The target was L-threonylcarbamoyladenylate synthase from a Saprospirales bacterium.

Target sequence: MLLSESIVKAVEVLNEGGVILHPTDTVWGIGCDPFNEDAVKRVQKLKNRPNEQPFILLVHSLEKLREYVPLIHPRIETLLSLHQRPLTIVYPDAENLAPPLVNENGEVAMRIVKTGPCHSILKTFDKPMLSTSANTHGNPTPTFFGEVTSDIIRGCDFTFPCDKNEKNGREQMPSVIATYNEKTGELEFIRS

Starting minibinder: MKELRFLLYTTDEDEAIAEYRSFVRDLRIVLGDFFPDFLERYSVRVEPVQRGDITEYYVVIRER

The predicted pose of the binder on its target:
Amino acid sequence: MLLSESIVKAVEVLNEGGVILHPTDTVWGIGCDPFNEDAVKRVQKLKNRPNEQPFILLVHSLEKLREYVPLIHPRIETLLSLHQRPLTIVYPDAENLAPPLVNENGEVAMRIVKTGPCHSILKTFDKPMLSTSANTHGNPTPTFFGEVTSDIIRGCDFTFPCDKNEKNGREQMPSVIATYNEKTGELEFIRS
Amino acid sequence: MKELRFLLYTTDEDEAIAEYRSFVRDLRIVLGDFFPDFLERYSVRVEPVQRGDITEYYVVIRER
Repeated sequence: MLLSESIVKAVEVLNEGGVILHPTDTVWGIGCDPFNEDAVKRVQKLKNRPNEQPFILLVHSLEKLREYVPLIHPRIETLLSLHQRPLTIVYPDAENLAPPLVNENGEVAMRIVKTGPCHSILKTFDKPMLSTSANTHGNPTPTFFGEVTSDIIRGCDFTFPCDKNEKNGREQMPSVIATYNEKTGELEFIRS
Repeated sequence: MKELRFLLYTTDEDEAIAEYRSFVRDLRIVLGDFFPDFLERYSVRVEPVQRGDITEYYVVIRER
């Protein structure tokens, strides 16, 4: 299947309320349309996890991010324009999102994915994609496709094609997770 | 990119320097292994700008 056909298929599945297994700029993810409640519940069930870990919403651009976080401190915009490591920020005062996409404080975890097949999926889908790591709770996070277990694969409606010898996970930089003080733009790193 | 700049929310020099140092730390973290190469291509400075009786401070990132 051509890369372009795989992107179209992934987006068709997302639009139909399905669940995809997809690459990201970090590890493989389980993704769905965040605005489809049944799809979100399917992902939650497939993960078999406590509700304490937030999902991440992936977007293709700062412009798309602003639809849900309209006020971003210029310091953060500068970091978003310059970062090289995958950067997830927990944003305060999210708009146009409802639980479980936001927590009880109105905060949402979001990441801009700028390159690769994941970016192409996000751009074609033109909505945030809910994403989480491709493992059941209590199991190690897969570092490449070959480590994704068969129960995860069977639980997804579409698996994005990959080179079975792909080693990008071993050479990718660790992802960064931070919160920020909206008044100053200062980051507090949860994982750095 | 030739230059990026943003205003620091302070008119106190010591606070501006502290905010600048905090930004450089964040920048190092989000750039990771690319941080040394970034500093070879770009300067990162705090620059004062006099506005009447007050001094404003900017972080300025400029291509060398």

All structures and binding outcomes described here were computed, not measured.

## Design 1: D26L

We begin in the binder's first helix with D26L, which underperformed the starting design in silico by a wide margin. D26 had formed a salt bridge with target R75 while resting against target L79, L187 and F189. Leucine kept those hydrophobic neighbours but could not pair with the arginine, which also lost touch with binder F23. The missing charge was the likely cost.

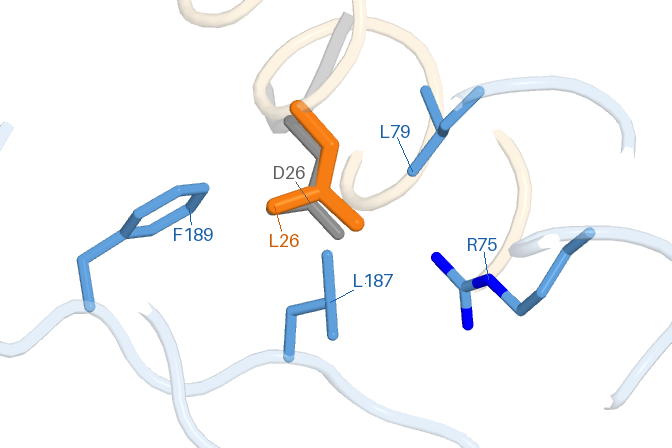
D26L beside target R75, L79, L187 and F189, with the old side chain in gray, the new one in orange and target residues in blue. Only one of the repeated predictions is pictured each time, with dashes for its possible hydrogen bonds; the text counts only contacts that most of the models share.

## Design 2: L31F

For L31F, the predicted effect was negative. Binder L31 had touched target Q84, and phenylalanine reached L82 and H83 as well. Some contacts formed elsewhere, but binder F23, D26 and L27 lost their hold on target T78, L79 and L82, respectively. The ring may have shifted the helix out of its seat.

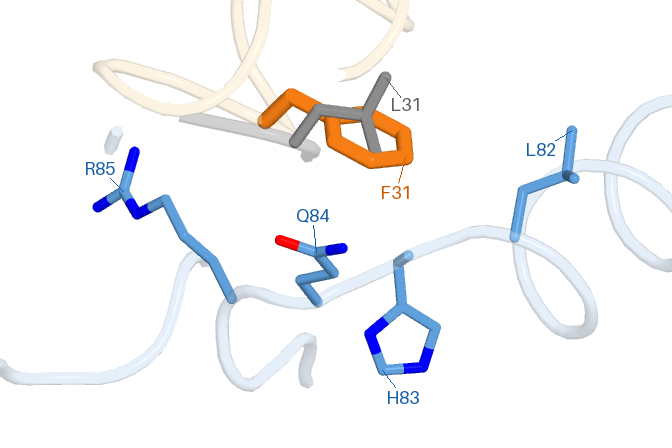
L31F with target L82, H83, Q84 and R85.

## Design 3: L4K, D26S, L31F, F34L

Together, L4K, D26S, L31F and F34L had a strongly negative predicted effect. Binder position 4 traded target L82 for S81, S26 lacked the salt bridge, and L34 only grazed target Q84. Binder V30 also lost its backbone hydrogen bonds to target Q84 and R85. Two of these positions had already suffered from single substitutions, but the blame here could not be divided.

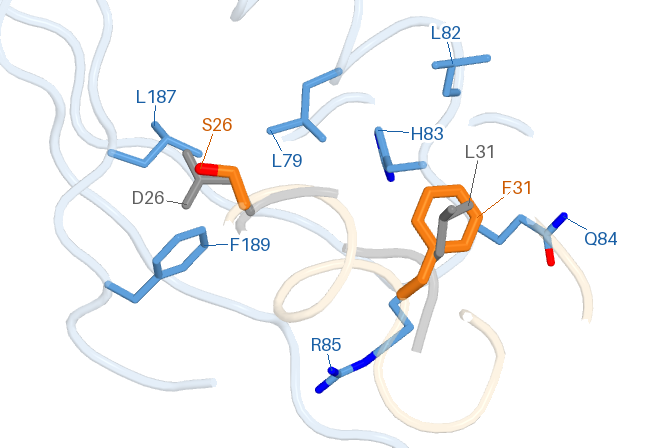
D26S and L31F with target L79, L82, H83, Q84, R85, L187 and F189.

## Design 4: V30L

V30L outperformed the starting design in silico and became the parent. Valine had sat against target H83 and L87. Leucine, one carbon larger, also reached L79, V176 and F189, while preserving the backbone hydrogen bonds to Q84 and R85. It probably filled a hydrophobic pocket that valine had left partly empty.

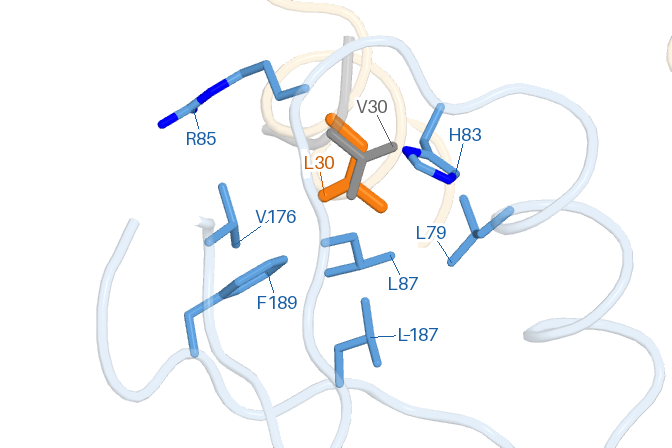
V30L among target L79, H83, L87, V176 and F189.

## Design 5: E19R

The predicted effect of E19R was positive, and it was carried forward. Binder E19 had no stable contact, and arginine only brushed target E186, so the contacts explained little. One possibility is that removing a negative charge near E186 eased repulsion.

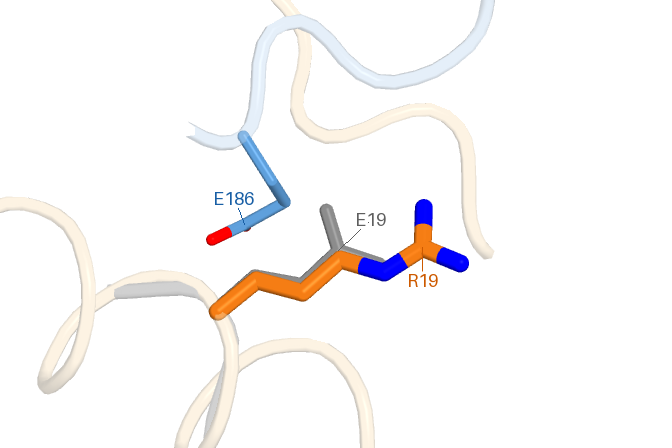
E19R near target E186.

## Design 6: F23L

With F23L, the design fell far below the parent in silico. The binder's phenylalanine had lain across target R75, T78 and L79. Leucine no longer reached T78, and binder S22 lost a hydrogen bond to target E186. A smaller, branched side chain seemed a poor replacement for the broad ring.

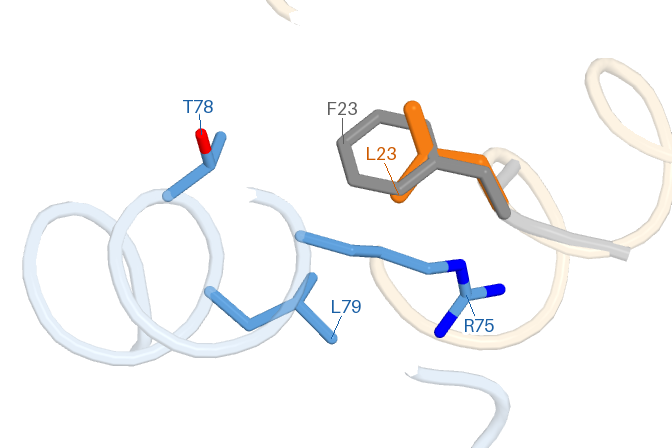
F23L against target R75, T78 and L79.

## Design 7: L30I

L30I had a large negative predicted effect. Isoleucine kept the backbone hydrogen bonds and most of leucine's neighbours, touching target F189 but losing V176. The two side chains are isomers, so shape was the likely issue: like valine, isoleucine branches next to the backbone, which may fit this pocket less well.

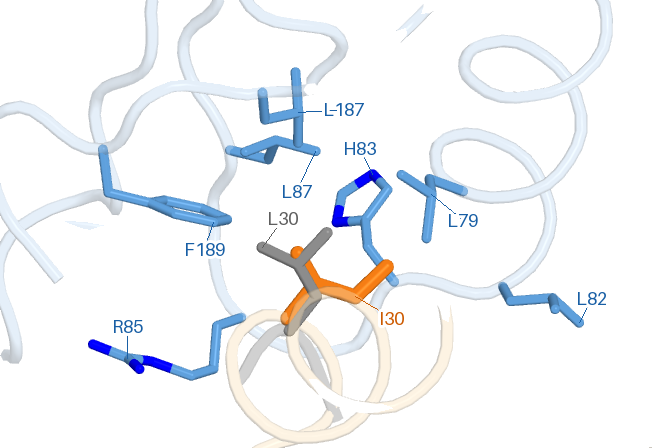
L30I with target L79, H83, L87 and F189.

## Design 8: L30W

L30W underperformed the parent heavily in silico. The binder could not be placed reliably on the target, so there were no new contacts to interpret. Tryptophan was plausibly too bulky for the space leucine had occupied between target L79, H83, L87 and V176.

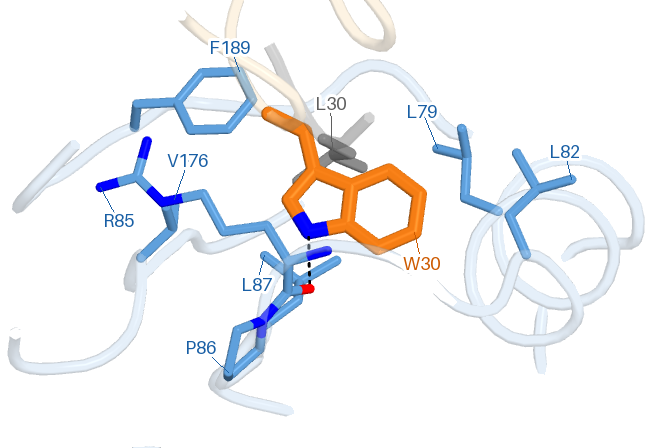
L30W with target L79, R85, L87, V176 and F189.

## Design 9: L4W, Y9D, D26E, I61V

Combining L4W, Y9D, D26E and I61V gave a positive predicted effect, and this design became the parent. On the binder's first strand, W4 covered target T78 and S81 in addition to L82. In a binder loop, D9 hydrogen-bonded to target H73, which tyrosine had simply leaned on. V61, on the third strand, settled against target L82.

The longer E26 kept the salt bridge to target R75, gained a hydrogen bond to the L187 backbone, and no longer showed aspartate's close approach to the like-charged E186. Binder R19 picked up a backbone hydrogen bond to target R75 and a contact with T184, while binder S22 lost its hydrogen bonds to the target. No single substitution could be given the credit.

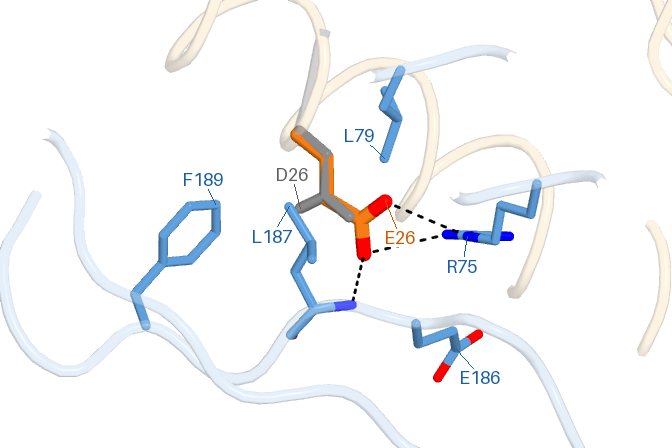
D26E with target R75, L79, E186, L187 and F189.

## Design 10: L7R, L8V, E26D, F34N

The set L7R, L8V, E26D and F34N was about level with the parent in silico and was not kept. Binder positions 7 and 8 went from marginal contacts to no stable ones, and N34 added a hydrogen bond to target Q84. D26 lost the bond to the L187 backbone and again sat near E186, but still paired with R75. Either acid appeared workable at position 26, although gains and losses could have cancelled.

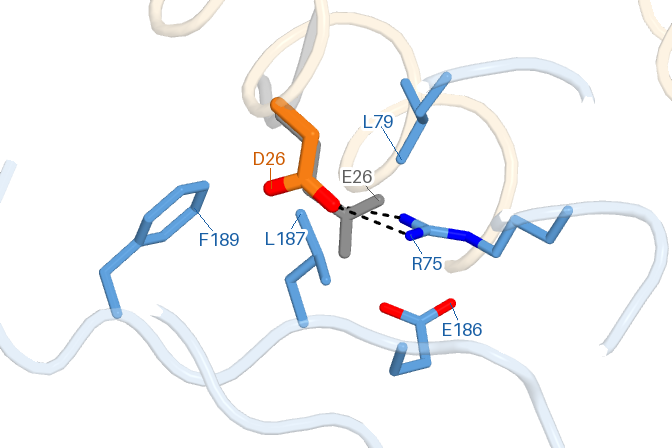
E26D with target R75, L79, E186, L187 and F189.

## Design 11: F23M

F23M underperformed the parent in silico. Methionine touched target R75, T78 and L79, just as phenylalanine had, so the contacts did not account for the drop. Taken with F23L, the result suggested that this surface prefers a flat, rigid ring to an aliphatic chain.

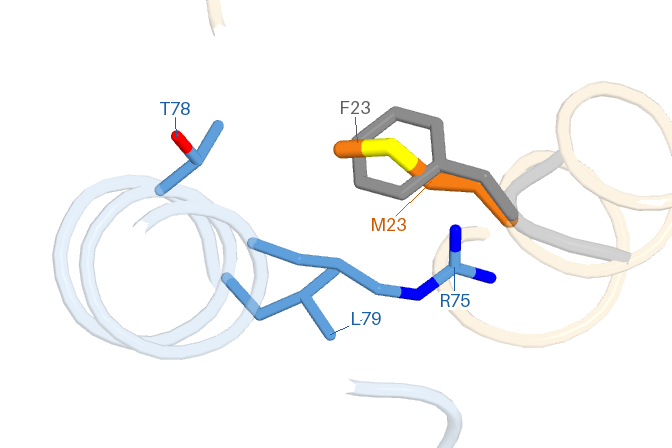
F23M against target R75, T78 and L79.

## Design 12: E26K

Reversing a charge with E26K had a sharply negative predicted effect. Lysine gave up the salt bridge to target R75 and formed one with E186, while binder D9 paired with R75 instead. Binder R19 and F23 both lost their contacts with R75. The new ion pairs apparently could not make up for the original arrangement around that arginine.

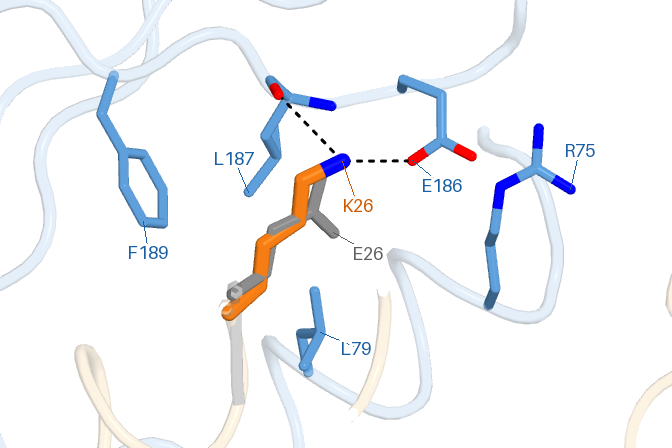
E26K with target R75, L79, E186, L187 and F189.

## Design 13: E26Y

For E26Y, the predicted effect was negative. Tyrosine retained the hydrophobic contacts and the bond to the target's L187 backbone, and added a hydrogen bond to E186. But the salt bridge was gone, and binder F23 again lost target R75. Every non-acidic residue tried at position 26 had come with a setback, pointing to the charge pair as the important feature.

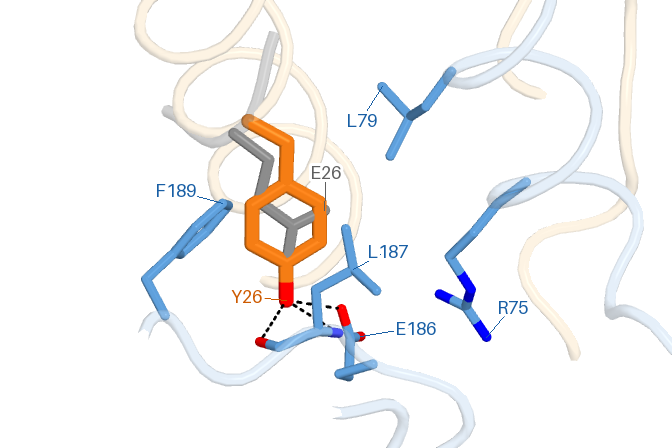
E26Y with target R75, L79, E186, L187 and F189.

## Design 14: R19A

R19A left the prediction essentially unchanged, and the parent stayed. Alanine lost the backbone hydrogen bond to target R75 and the contact with T184. Meanwhile, binder D9 formed a salt bridge with target K183, and binder S22 hydrogen-bonded to R75. These may have compensated, or the earlier gain from E19R may have come mainly from removing glutamate.

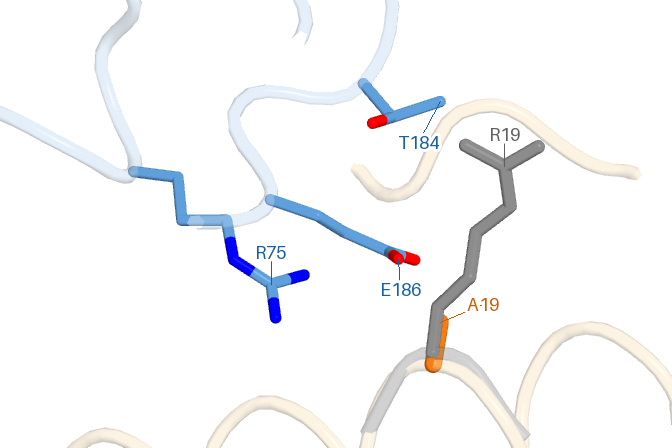
R19A with target R75, T184 and E186.

## Design 15: W4R, F6Y, F23L, G32P

A design carrying W4R, F6Y, F23L and G32P greatly underperformed the parent in silico. Binder W4 and F6 had together covered target P74, R75, T78, S81 and L82, but neither replacement held a stable contact, and L23 only skimmed R75. New contacts, including binder P32 against target Q84 and R85, did not rescue it. Losing the aromatic cover of the target helix was a plausible cause, though F23L alone had already been very costly.

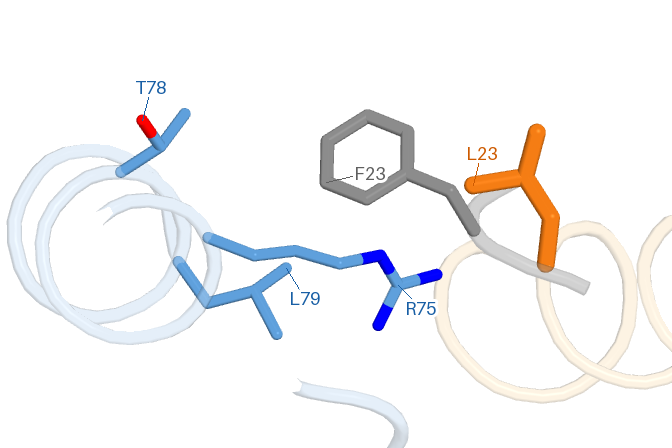
F23L with target R75, T78 and L79.

## What this target wants

The best design overall was design 9, carrying L4W, Y9D, E19R, D26E, V30L and I61V. It far outperformed the starting design in silico, with a confidently predicted interface.

Final sequence: MKEWRFLLDTTDEDEAIARYRSFVRELRILLGDFFPDFLERYSVRVEPVQRGDITEYYVVVRER

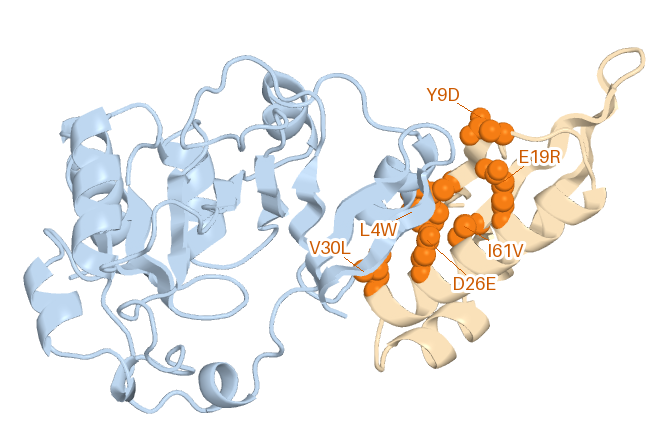
The final complex, with the target in pale blue, the binder in pale orange and side chains that differ from the start as orange spheres.

The predictions favor three features on the binder's first helix: phenylalanine at 23 across target R75, T78 and L79; an acid at 26 to pair with target R75; and leucine at 30 in the pocket of target L79, H83, L87 and V176, with its backbone bonded to Q84 and R85. Around these, binder W4, F6, L27, F38 and V61 supplied hydrophobic cover from target P74 to L82, though none was tested alone. Binder position 19 accepted arginine or alanine, and glutamate there seemed less suitable.

The predictions argue against a neutral or positive residue at binder position 26, leucine or methionine at 23, valine, isoleucine or tryptophan at 30, and phenylalanine at 31. In these models, extra contacts did not pay when they came at the expense of that core.